# Nanobody substitutions against a DUF2285 protein

The starting design was a 119-residue nanobody (VHH) set against a largely helical site on a DUF2285 domain-containing protein from Sphingomonadaceae, possibly represented here by a single domain. All structures and outcomes below were computed, and no affinity was measured.

Target: MITLECVAPVSDDVVDYDRRNLLIYAELLDADDAGLGWREGALDILGIDPVEDPEGARRCWDSHLARARWIVGKGLPLAILAFGEGARSS

Starting design: QVQLVESGGGLVQAGGSLRLSCAASGYTSSIRSTGWYRQAPGKERELVAGILGKRGLLYYADSVKGRFTISRDNAKNTVYLQMNSLKPEDTAVYYCAAIVRANRRPIYWGQGTQVTVSS

Computed backbone of the complex, before any changes:
């Protein structure tokens, strides 16, 4: 069972939450690359019913996707130190 | 359906190396993430290394970082785990896993391959 917070952390460092949820971040990025909408992503990836709580689902989607984008963007050097080996390039 | 077959386990001296292989067959296009888990006697199964998502984000557990390397050969639908500088605490059954969706099942598992590191 993956335990998600309603809103992903905002930090200049990679934190334990990111380590625990890196798989979710990867799925969010793939969904975003494929053009999946937030309703489908919230349900399929985050496990949040967008009909029951559309504002919460959207907020959860937006915050976690933003965090995932940071992980693969400006935060990537820190993420490599935290999770992967520095010799990896994609 | 996805089938996973591990190979490459065995007995090795501390400080040695092994390379595990995990060949995938079936509906492999549904796989989003792949990884290696291990389970030592009396312990819970833990994620050791992963290639996550189509972008290929790499994950390593702290206990193996710098010693293990996960890689993928897309043409062969095979994932590898290169294990260097092995320690007795690395002794476990190693399982390959294919993950379609972290929030949802199924996760497909191989049968496991024993790695034993003697001092």

Numbering is sequential along each chain rather than by an antibody scheme. CDR2 lay along the target's helical residues from Leu22 to Asp33, and CDR3 reached Leu23, Glu27, Asp44 and Ile45. In the framework, Asp62 formed a salt bridge with target Arg19, while Tyr60 and Lys65 hydrogen-bonded to the target backbone from Leu81 to Phe83.

Each variant was made from, and compared with, the best design so far, called the incumbent. Substitutions always refer to the nanobody.

## 1. Gly53Ser/Leu57Met

In CDR2, Gly53 grazed target Ala26 and Asp30, and Leu57 packed against Ala26 and Val72. The variant ranked far worse, with no reliable pose. Serine may have crowded the helix, or flexible methionine may have fitted less snugly than leucine; the effects could not be separated.

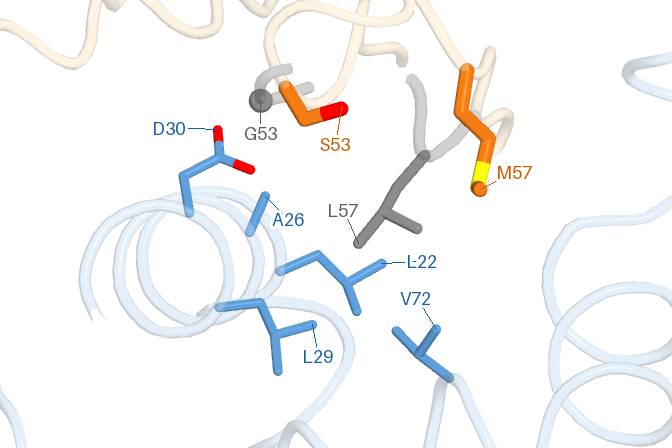
Gly53Ser/Leu57Met near target Ala26, Asp30 and Val72, with old side chains gray, new ones orange and target residues blue. Dashes in these pictures mark polar contacts in a single prediction; the text follows the consensus of the predictions, so the two can differ.

## 2. Leu52Ile

Leu52, also in CDR2, rested on target Leu22 and Leu23. Isoleucine brought a large predicted loss and left the binding position uncertain. The two side chains are equally large and similarly hydrophobic, so branching next to the backbone was the likely problem.

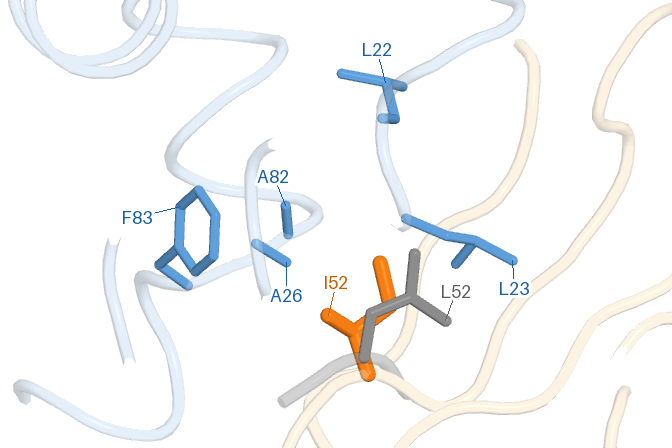
Leu52Ile beside target Leu22 and Leu23.

## 3. Ser33Lys/Arg104Tyr

Ser33 in CDR1 brushed target Leu23, while Arg104 in CDR3 packed on Asp44 and formed a salt bridge with it. The modelled interface deteriorated sharply, and no dependable complex emerged. Tyrosine could not keep the charge pair, and lysine placed a long, charged chain near a hydrophobic residue; either might have been responsible.

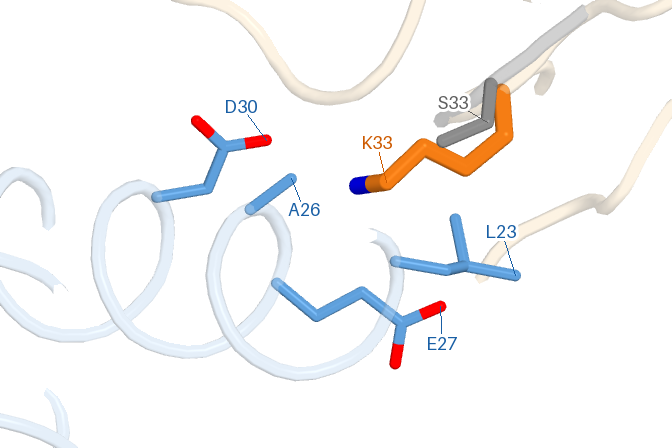
Ser33Lys near target Leu23 and Glu27.

## 4. Arg104Trp

Here Arg104, the partner of target Asp44, was changed alone. Tryptophan was predicted to weaken binding greatly, and the nanobody could not be placed with confidence. The cause may have been the lost salt bridge, the bulk of the rigid ring, or both.

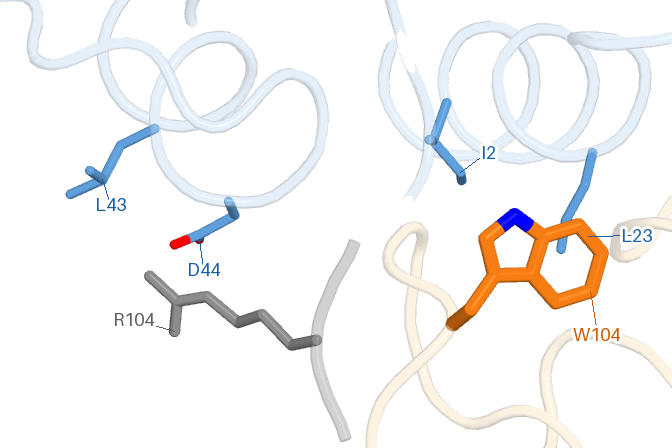
Arg104Trp near target Leu43 and Asp44.

## 5. Tyr59Val/Asn103Trp

Tyr59 in CDR2 lay against target Leu22 and Phe83, and Asn103 in CDR3 against Ile45. This pair ranked far below the incumbent and yielded no credible pose. Valine may have been too short to replace the ring, or tryptophan too large for the space beside Ile45.

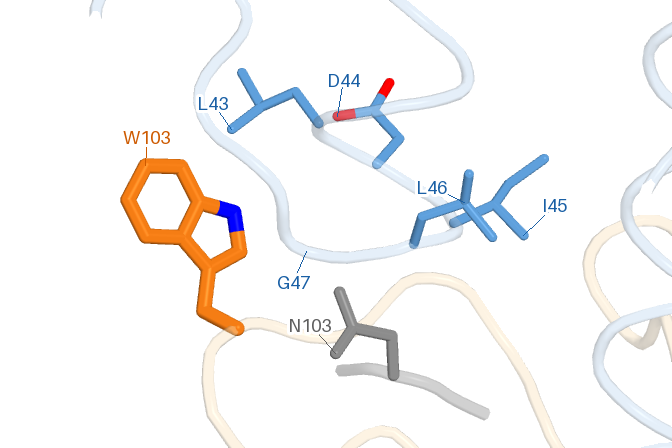
Asn103Trp near target Asp44 and Ile45.

## 6. Leu52Gly/Gly53Ser

Leu52 covered target Leu22 and Leu23, with Gly53 skimming Ala26 and Asp30. Changing both was expected to hurt badly. The pose became uncertain, plausibly because glycine left no side chain to cover the two leucines, although the serine could also have contributed.

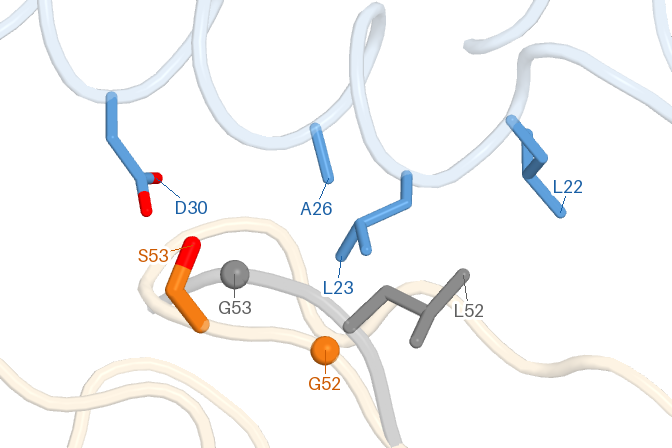
Leu52Gly/Gly53Ser beside target Leu22, Leu23, Ala26 and Asp30.

## 7. Arg55Leu

Arg55 in CDR2 packed on target Leu29 and made a salt bridge with Asp33. The variant ranked worse. Leu55 found no lasting contact, and the pose shifted: the nanobody's Arg32 met target Glu27, but Tyr60 lost Phe83 and Gly84, and Asp62 lost Arg19. Arginine's reach and charge apparently helped hold the whole nanobody in place.

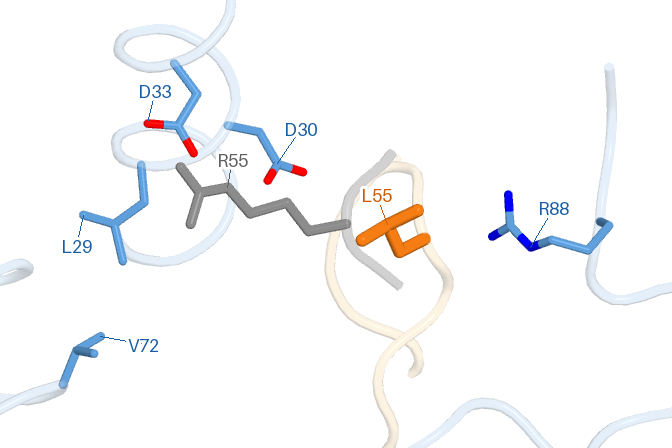
Arg55Leu near target Leu29 and Asp33.

## 8. Leu52Tyr/Ile107Asp

Leu52 sat on target Leu22 and Leu23, whereas Ile107 in CDR3 had no stable contact. The modelled interface improved, and the variant became the incumbent.

Tyr52 kept both leucine contacts, and Asp107 stayed off the target. In a shifted pose, Leu57 gained target Leu22 and Arg104 gained Ile2 and Ile24, while Tyr59 left Leu22, Arg101 left Ile45 and Ala102 left Leu23. A broad ring may have suited the leucine patch, but neither substitution was tested alone.

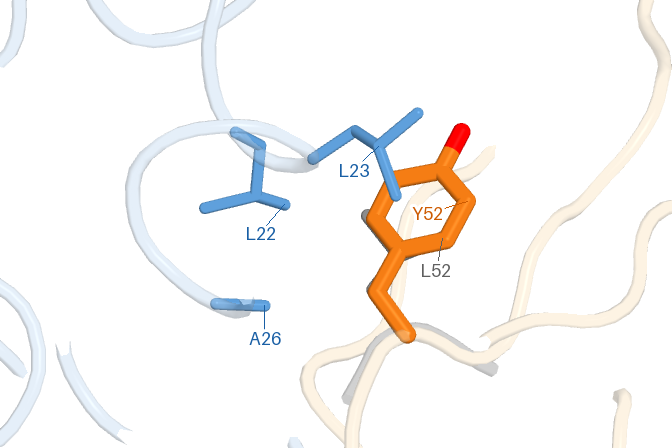
Leu52Tyr against target Leu22, Leu23 and Ala26.

## 9. Arg104Ser

In the new incumbent, Arg104 packed on target Ile2 and Ile24. Serine left the ranking about the same and was not carried forward. It only brushed Leu23, suggesting that arginine's contacts contributed little in this pose.

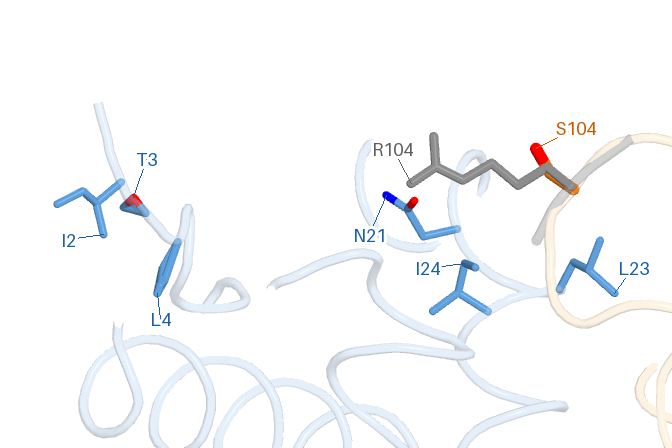
Arg104Ser near target Ile2, Leu23 and Ile24.

## 10. Gly53Leu/Arg104Phe

Gly53 lay lightly against target Ala26 and Asp30, and Arg104 against Ile2 and Ile24. The result was a large predicted loss, without a trustworthy pose. Leucine may not have fitted between CDR2 and the helix, but the ring at 104 was also suspect, given the earlier tryptophan result.

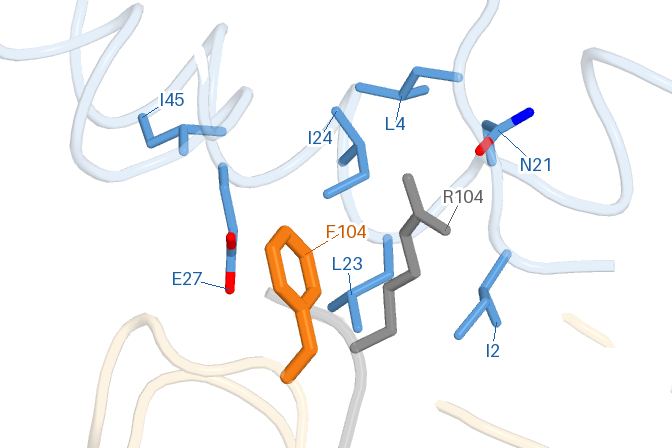
Arg104Phe near target Ile2, Leu23 and Ile24.

## 11. Arg104Gln

Glutamine replaced the arginine that lay on target Ile2 and Ile24. Predicted binding was essentially unchanged, so the incumbent stayed. Like serine, Gln104 merely grazed Leu23, again implying that this pose did not need a positive charge there.

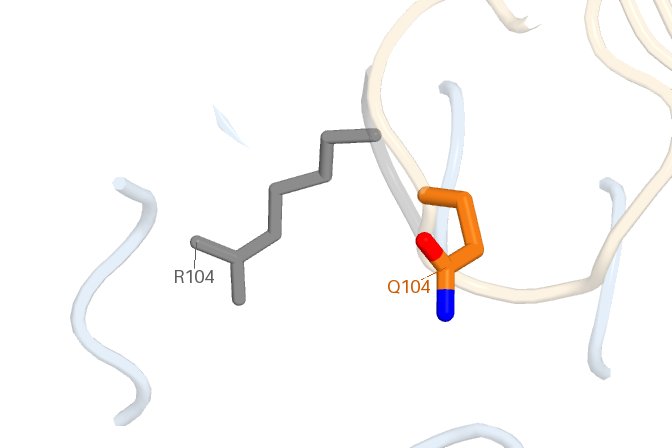
Arg104Gln, with no target residue close enough to be drawn.

## 12. Tyr59Phe/Arg104Gln

Tyr59 now rested on target Arg19, and Arg104 on Ile2 and Ile24. The variant ranked about level with the incumbent and was not kept. Phe59 retained the Arg19 contact and Gln104 touched Ile24. Since glutamine alone had been neutral, the tyrosine hydroxyl appeared dispensable.

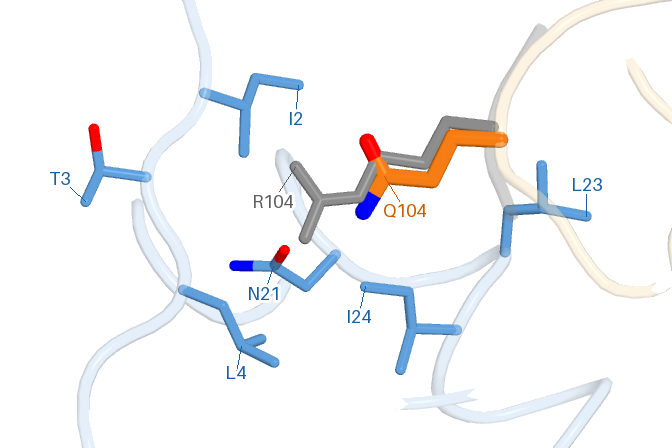
Arg104Gln near target Ile2 and Ile24.

## 13. Pro106Leu

Pro106 in CDR3 had no persistent contact with the target. Leucine was predicted to strengthen binding and was carried forward into a new incumbent.

Leu106 also stayed off the target, but the pose moved. Arg101 formed a salt bridge with target Glu27, Tyr59 packed on Phe83 and Ala102 returned to Leu23, while Arg104 left Ile2 and Ile24. Removing proline's backbone constraint may have let the loop settle more favorably.

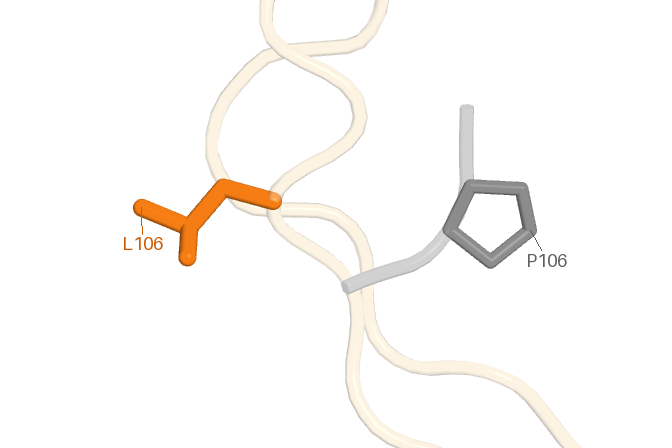
Pro106Leu, with no target residue near enough to appear.

## 14. Ser33Ile

Ser33 made only glancing contact with target Leu23. With isoleucine, the modelled interface deteriorated. Ile33 made no steady contact, and although the neighboring Arg32 paired with target Glu27, Arg101 lost that salt bridge. Ala102 also lost Leu23, and Lys65 its hydrogen bond to Leu81. The larger side chain may have disturbed the arrangement of the loops.

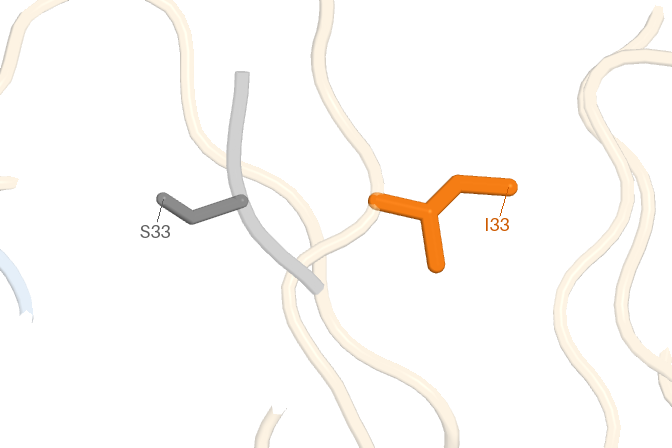
Ser33Ile, with no target residue within drawing range.

## 15. Arg105Trp

Arg105 in CDR3 just reached target Met1. The substitution was expected to hurt severely. Yet Trp105 packed on Ile2, Leu23, Ile24 and Glu27 and hydrogen-bonded to the Ile45 backbone. As the pose shifted, Arg32 gained target Glu27 and Lys65 gained Phe83, but Leu57 lost Leu22, Asp62 lost Arg19 and Ala102 lost Leu23. The ring seemed to win its contacts at the expense of the wider fit.

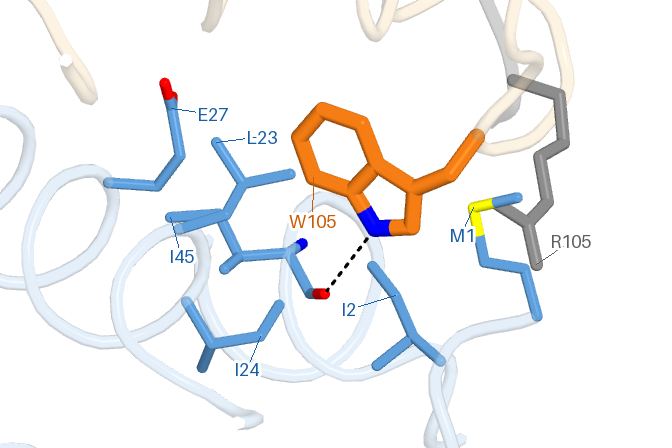
Arg105Trp among target Ile2, Leu23, Ile24, Glu27 and Ile45.

## 16. Leu57Val

Leu57 packed against target Leu22, Ala26 and Val72. Valine ranked far worse and gave no well-defined complex. Shorter by a carbon and branched nearer the backbone, it probably could not fill this hydrophobic patch.

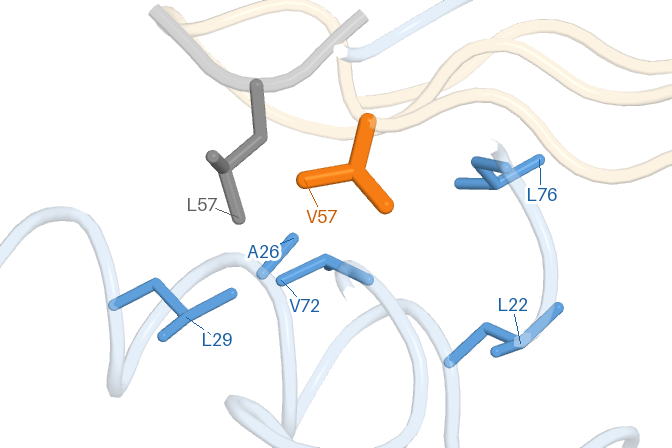
Leu57Val near target Leu22, Ala26 and Val72.

## 17. Arg55Ala/Arg101Leu

Arg55 packed on target Leu29 and paired with Asp33, while Arg101 paired with Glu27 and packed on Asp44 and Ile45. Replacing both was predicted to weaken binding markedly. Ala55 had no lasting contact, and Leu101 only brushed Glu27. Tyr59 lost Phe83, and Lys65 and Asn103 lost hydrogen bonds to the Leu81 and Asp44 backbones, respectively. The two missing salt bridges were the likely cause, though their shares were unresolved.

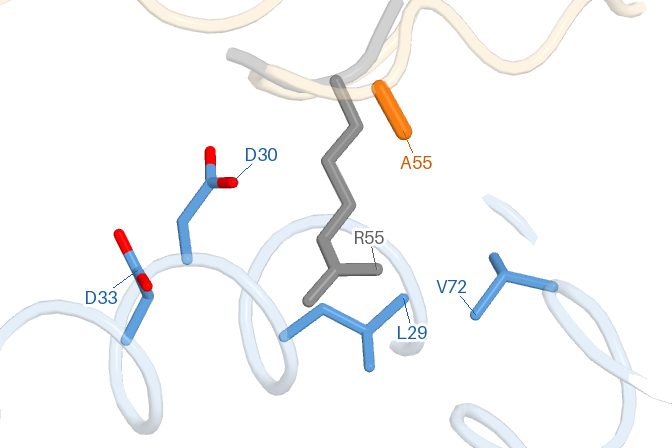
Arg55Ala near target Leu29 and Asp33.

## The resulting design

The best design was variant 13, carrying Leu52Tyr/Pro106Leu/Ile107Asp. It ranked far better than the start, and its predicted interface was moderately confident.

Final sequence: QVQLVESGGGLVQAGGSLRLSCAASGYTSSIRSTGWYRQAPGKERELVAGIYGKRGLLYYADSVKGRFTISRDNAKNTVYLQMNSLKPEDTAVYYCAAIVRANRRLDYWGQGTQVTVSS

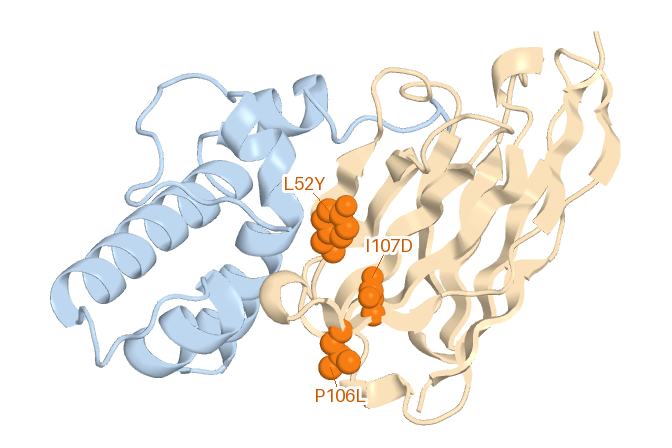
The final complex, with the target pale blue, the nanobody pale orange and side chains that differ from the start as orange spheres.

## What the predictions favored

The predictions favored hydrophobic cover for target Leu22, Leu23, Ala26 and Val72. The nanobody supplied this through Tyr52 and Leu57, supported by Ile99 and Ala102, while an aromatic ring at 59 lay on target Arg19 and Phe83. Shape mattered, since isoleucine at 52 and valine at 57 were each heavily penalized.

Around this patch, the favored design matched the target's charges: Arg55 with Asp33, Arg101 with Glu27 and Asp62 with Arg19. Lys54 and Asn103 added hydrogen bonds to target Asp30 and Asp44. Framework residues Tyr60, Lys65, Phe68 and Thr69 bonded to the target backbone between Leu81 and Ala87.

Small residues looked safest at nanobody positions 33 and 53, although Gly53 was never changed alone. Position 104 accepted serine or glutamine in the pose where they were tried, and leucine outranked proline at 106 without touching the target. The predictions argued against removing Arg55 and against large aromatics at 103 to 105, most directly tryptophan at 104 or 105.